Mutations in a minibinder against a bacterial alpha/beta hydrolase

The target was a bacterial alpha/beta hydrolase with this sequence: MRNAVKERSLFLESGEIRLEALFAELQGARGAVITHPHPLYGGDMHNSVVEAAVSAYRESGISTLRFNFQGVGRSGGAFDQGLGERANVLSAVKSMSDSGRDKIDLVGYSFGAWVNAGCLQMKPAVDRMVFISPPVTVLDFSFMQSAPSLKLVVIGSNDAYAPPEVIRKMIKLWKPAARLEVIEGADHFYQGYLDRVRDILKDFLVQTSCRA

The starting design was a 70-residue minibinder: NMEEVMKEILEKMSKMPKEKAELLLRYFLDEADPEKRRKALEYLKENLGKMPEMVREIAEELIEEFEKMM

Predicted complex (target, then binder):
Amino acid sequence: MRNAVKERSLFLESGEIRLEALFAELQGARGAVITHPHPLYGGDMHNSVVEAAVSAYRESGISTLRFNFQGVGRSGGAFDQGLGERANVLSAVKSMSDSGRDKIDLVGYSFGAWVNAGCLQMKPAVDRMVFISPPVTVLDFSFMQSAPSLKLVVIGSNDAYAPPEVIRKMIKLWKPAARLEVIEGADHFYQGYLDRVRDILKDFLVQTSCRA
Amino acid sequence: NMEEVMKEILEKMSKMPKEKAELLLRYFLDEADPEKRRKALEYLKENLGKMPEMVREIAEELIEEFEKMM
């Protein structure tokens, strides 16, 4: 596997605070901003699902930006139950846009997907959204009536927090044409299934990258 | 910081139906890394006597379940 492009450490400005981030710059107009799961129980930008998403995008030649939400790691501020974290996402999207990437994927895992969903009302400069295990049974997604930018939802068949039957109904409301991938046997954490997550993301990126 | 997080979660649980409260606590325990999960379980055990009955019943069940997985 060729991962010649290294991530470099930097800090994003987000209002009065700075956010710890890792950026991999590749050629091309597309970039991905990837958000991490719930920070209060160890979620951060090094989470294994976040890393699988970063790997899939980098291996597909797409620049990646992952960062720690406010109050996580070396990021300033404190946990704000997902509300202040929306501004963190907007700052990361702006940073990717300022780098010259004008087609931005916003990718979120679990809590990160929920924070990203909350950003939609703020009209972020995002081309596509990807949800990995949006925890619809425990976090409130009812504010999300329509999501034209939603392109892909990945879940495990055994995910109690993103059950397939519930997700299928919600996708019909959010974006009926969005691609849904259900990984048989996987739960919310994808232990033993990270390669499958990576492969699904890479396939999505191939299918949408050109008119071959 | 853990103590403040757990207090907030337990307070939210007391304001919702039992089934939803159980999913909420389970979700956070599931998402925790092993070290933080152990600390959260210890906090729950030390504070069982301060919890409303419904919240305590959930905590007792999840402590038993998650400690078997450790």

All structures and outcomes here were computed rather than measured, so experiments might show otherwise.

The first variant changed binder Asp30 to Thr, and its predicted binding was weaker than that of the starting design. Asp30, in the second helix, had hydrogen-bonded to target Tyr161 and rested against Phe189. With threonine, the binder could not be placed reliably, suggesting that a neutral, branched side chain was a poor substitute for the carboxylate.

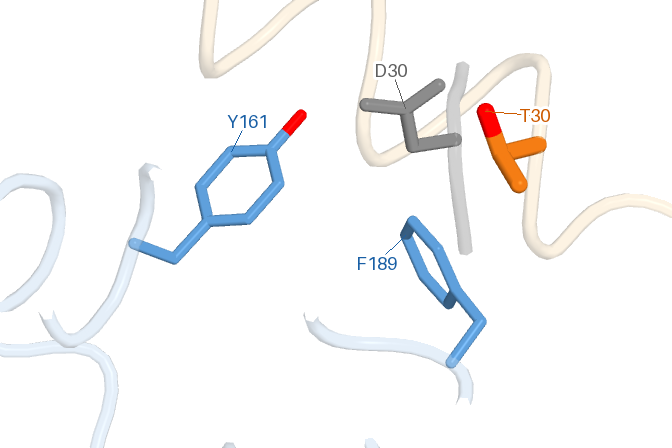
Asp30 to Thr, with the old side chain in gray, the new one in orange, and target Tyr161 and Phe189 in blue. Each close-up shows one of several predicted models, with close polar atoms joined by dashes; the text goes by what most predictions agree on, which may be fewer bonds.

Phe28 to Ala, in the same binder helix, was predicted to help binding greatly. The phenyl ring had lain against target His38 and Tyr41, whereas alanine touched only Tyr41. Since a contact was lost, the gain may have come from relief of crowding against this target loop. The mutation was carried forward.

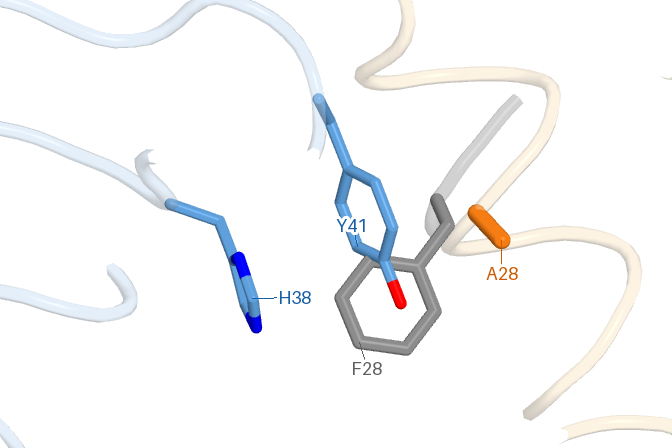
Phe28 to Ala beside target His38 and Tyr41.

With binder Glu31 changed to Lys, computed binding came out far weaker than for the best design so far. The glutamate had reached from the second helix to hydrogen-bond with target Ser110 and His188, while contacting Tyr41 and Phe189. The variant had no dependable binding geometry, probably because positively charged lysine could not accept those bonds.

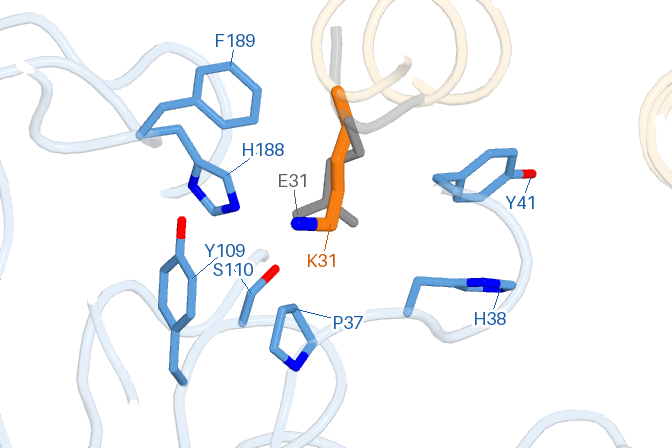
Glu31 to Lys among target residues including Tyr41, Ser110, His188 and Phe189.

With Asp30 to Asn in place, the modelled binder engaged the target far less well than the best design so far. Aspartate had bonded to target Tyr161 and leaned on both that ring and Phe189; asparagine left the arrangement uncertain. The two side chains are nearly the same size, which pointed to the lost charge or altered hydrogen bonding as the cause.

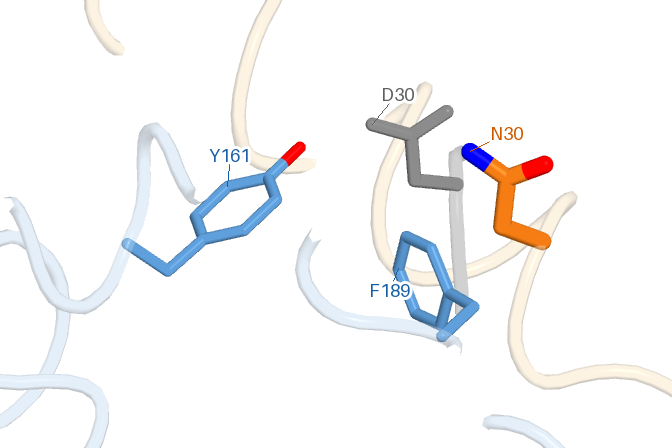
Asp30 to Asn beside target Tyr161 and Phe189.

Changing binder Asp30 to Glu roughly retained the predicted affinity of the best design so far. Glutamate kept the hydrogen bond to target Tyr161 and the contact with Phe189, although it no longer packed against Tyr161. An extra methylene seemed tolerable as long as the carboxylate remained. Without a gain, aspartate stayed.

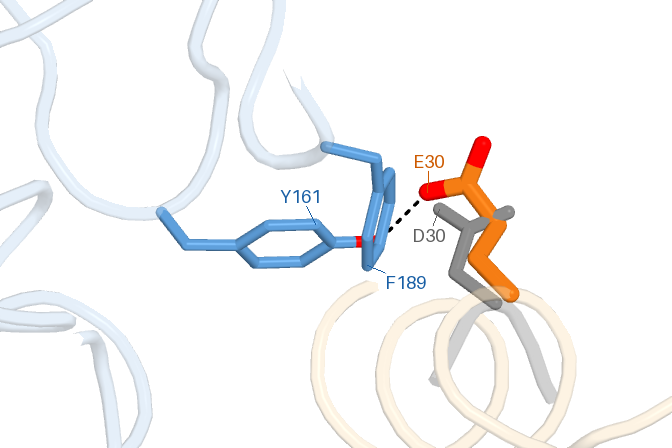
Asp30 to Glu beside target Tyr161 and Phe189.

Binder Asp30 to Trp was expected to give much looser binding than the best design so far. The aspartate's contacts with target Tyr161 and Phe189 gave way to a poorly defined complex. An indole might seem suited to two aromatic neighbours, but it removed the charge and added bulk, either of which could have been responsible.

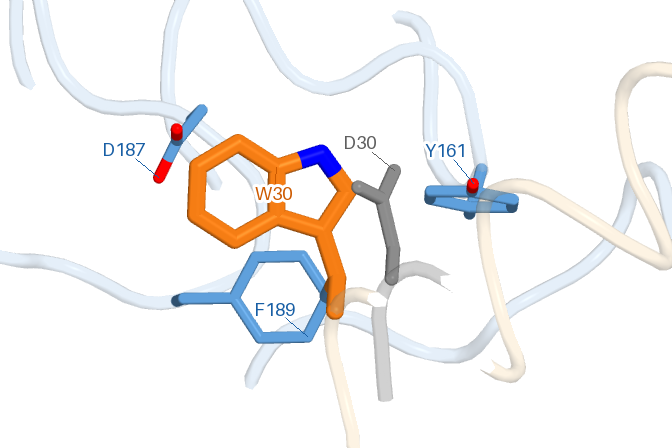
Asp30 to Trp with target Tyr161, Asp187 and Phe189.

For binder Ala28 to Glu, the prediction was greatly weakened binding relative to the best design so far. Alanine had sat against target Tyr41, and no trustworthy placement emerged with glutamate. Together with the phenylalanine result, this suggested a site with little room, where burying a charge might carry a further cost.

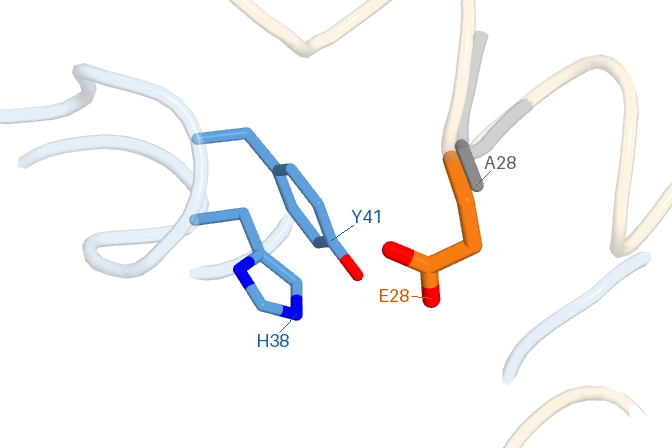
Ala28 to Glu beside target His38 and Tyr41.

Leu24 to Ile, in the binder's second helix, was predicted to help binding. Leucine had only grazed target Val138, whereas isoleucine packed against it. Moving the branch closer to the backbone apparently fitted the two hydrophobic side chains together better. The mutation joined Ala28 in the best design so far.

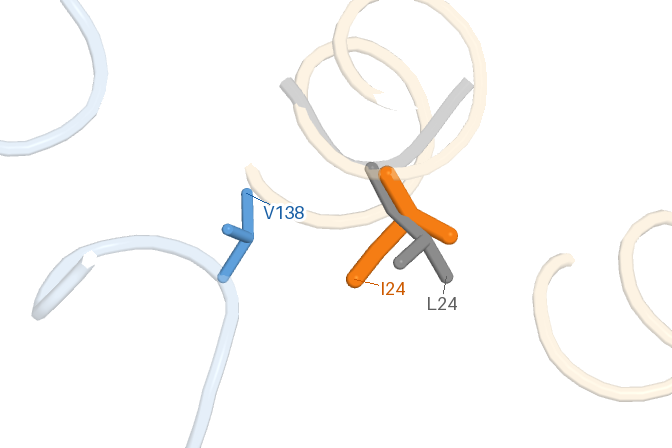
Leu24 to Ile beside target Val138.

When binder Asp30 to Asn was tried again, now alongside Ile24, computed binding came out far weaker than for the best design so far. Aspartate had still held target Tyr161 and Phe189, and the amide again yielded no reliable complex. The apparent need for a carboxylate had persisted.

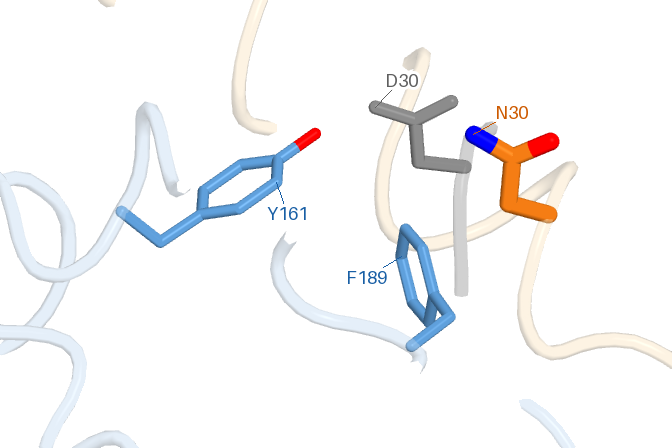
Asp30 to Asn in the Ile24 design, with target Tyr161 and Phe189.

With Leu23 to Ile in its second helix, the binder was predicted to engage the target less well than the best design so far. Leucine had brushed target Thr137, Val138, Ala160 and Tyr161. Isoleucine settled more closely against Thr137, Val138 and Tyr161, but binder Arg26 lost its packing against Tyr161. Closer contact at one position may have come at a neighbour's expense, and leucine stayed.

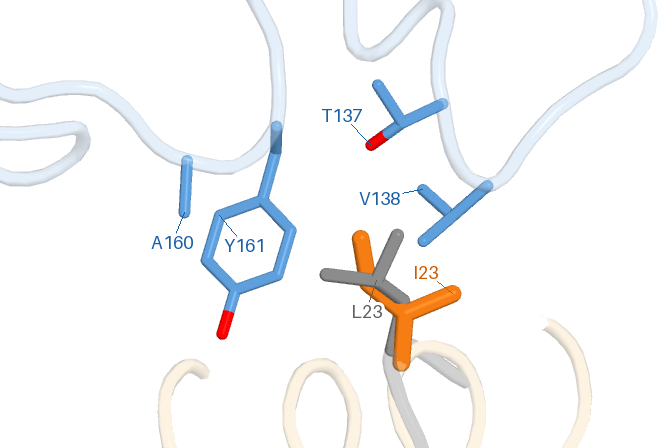
Leu23 to Ile with target Thr137, Val138, Ala160 and Tyr161.

Val5 to Ala, in the binder's first helix, left predicted affinity about level with the best design so far. Valine had contacted target Leu40 and Tyr41, while alanine reached only Leu40. Elsewhere, binder Met2 gained contact with target Tyr41 and binder Lys36 with target Leu40, while binder Asp30 stopped packing against target Tyr161. These shifts may have cancelled out, and valine was kept.

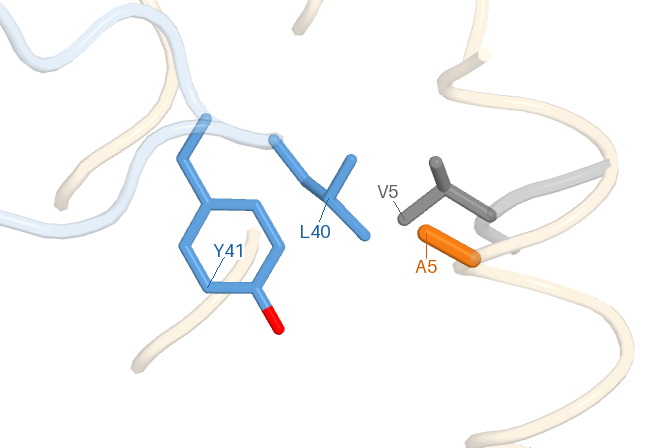
Val5 to Ala beside target Leu40 and Tyr41.

Binder Tyr27 to Leu gave a complex expected to be much looser than that of the best design so far. From the second helix, tyrosine had packed against target Tyr41, Pro135, Val138 and Tyr161, hydrogen-bonded to Ser110 and shared a backbone hydrogen bond with Tyr161. The leucine variant found no well-defined position, plausibly because it lacked both the ring's reach and the hydroxyl.

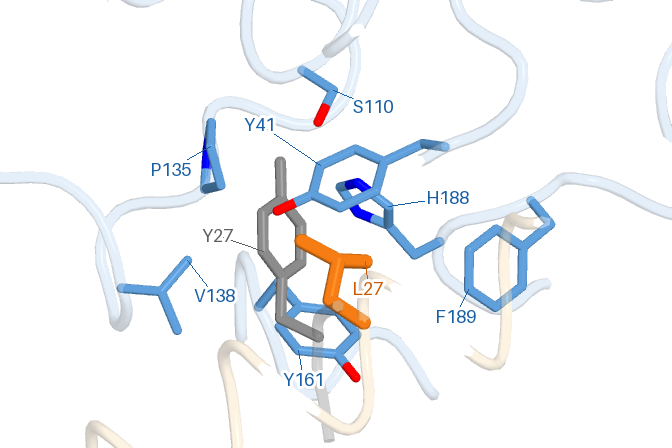
Tyr27 to Leu among target residues including Tyr41, Ser110, Pro135, Val138 and Tyr161.

For Lys12 to Phe, in the binder's first helix, the prediction was sharply weakened binding relative to the best design so far. Lysine had hydrogen-bonded to target Gln81 in the starting design but by now scarcely reached it. Phenylalanine left the binder's placement in doubt, and so faint a contact did not explain so large a loss.

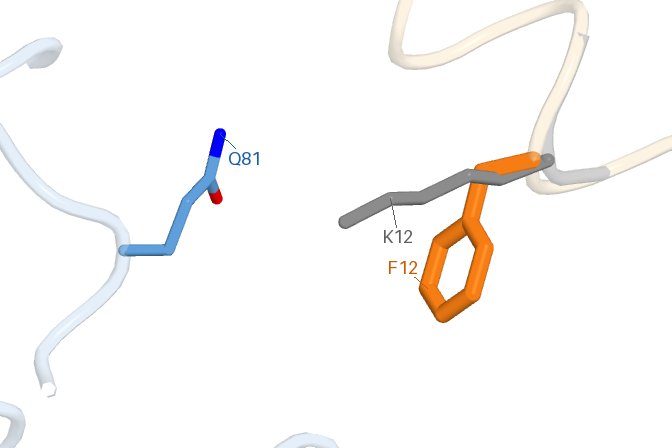
Lys12 to Phe near target Gln81, with the variant laid onto the earlier design's pose.

Met69 to Gln, in the binder's fourth helix, was computed to be about neutral for binding. Neither side chain made lasting contact with the target, which probably explained why the added polarity mattered little. The mutation was not kept.

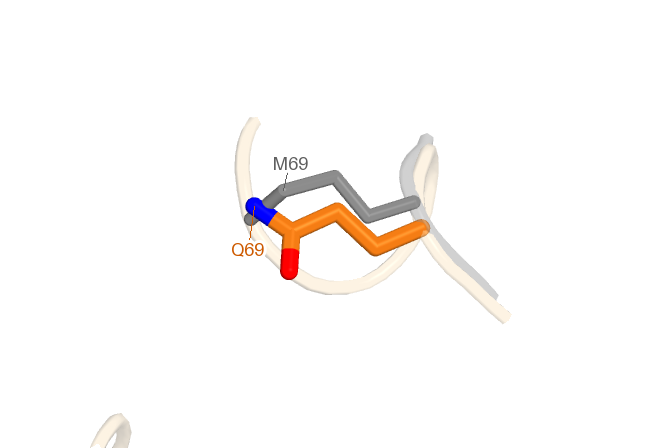
Met69 to Gln, with no target residue close enough to be drawn.

With Lys36 to Arg, in the binder's third helix, predicted binding came out stronger than for the best design so far. Both side chains lay against target Tyr41 and Gly42, so the contacts alone did not account for the gain. The flat guanidinium group may have covered this loop more snugly. Arginine was carried forward.

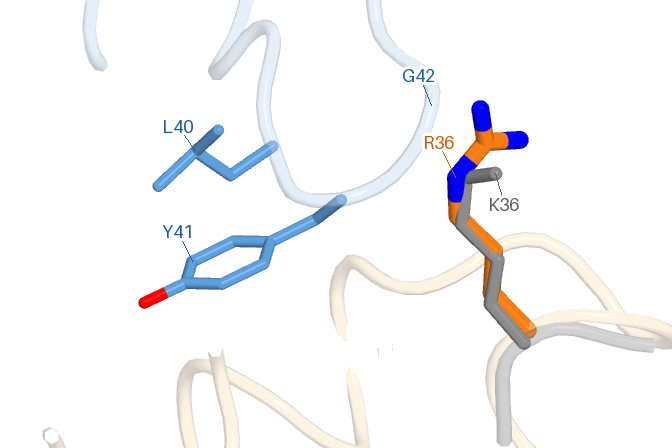
Lys36 to Arg with target Leu40, Tyr41 and Gly42.

With Arg26 to Lys in its second helix, the modelled binder engaged the target about as well as the best design so far. Arginine had packed against target Tyr161 and shared a backbone hydrogen bond with it, whereas lysine made only a glancing contact. Those interactions apparently contributed little, but the mutation offered no advantage and arginine stayed.

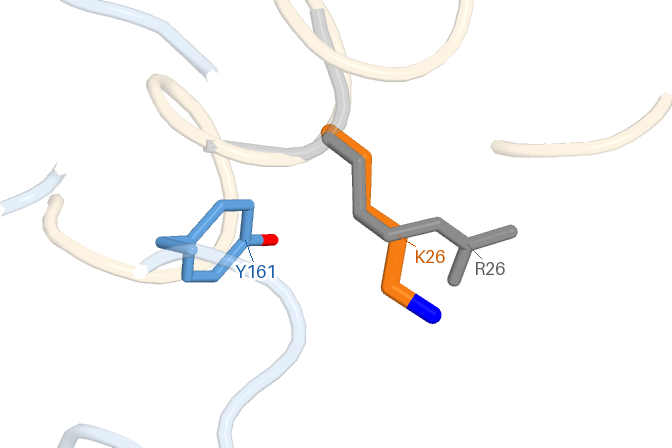
Arg26 to Lys beside target Tyr161.

The best design overall combined Leu24 to Ile, Phe28 to Ala and Lys36 to Arg. It was predicted to bind far better than the starting design, through a confidently modelled interface.

Its sequence was: NMEEVMKEILEKMSKMPKEKAELILRYALDEADPERRRKALEYLKENLGKMPEMVREIAEELIEEFEKMM

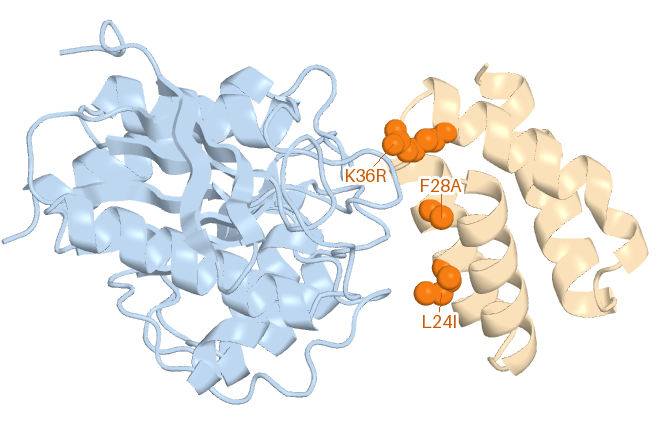
The final complex, with the target in pale blue, the binder in pale orange and side chains that differ from the start as orange spheres.

The predictions favored an interface carried by the binder's second helix, with Tyr27, Asp30 and Glu31 at its centre. They preferred tyrosine at position 27, to combine broad packing with a hydrogen bond to target Ser110; aspartate or glutamate at 30, to bond with target Tyr161; and glutamate at 31, also to reach Ser110. Around this core, they favored a small alanine at 28 against target Tyr41, isoleucine at 24 against target Val138, and arginine at 36 over target Tyr41 and Gly42. Binder positions 5, 26 and 69 each tolerated the one substitution tried.

The predictions argued against removing the carboxylate at binder position 30, reversing the charge at 31, replacing Tyr27 with leucine, or placing a bulky or acidic side chain at 28. They also disfavored phenylalanine at 12 and isoleucine at 23. More contact was not always better: predicted binding rose when position 28 gave up a contact and fell when position 23 packed more closely.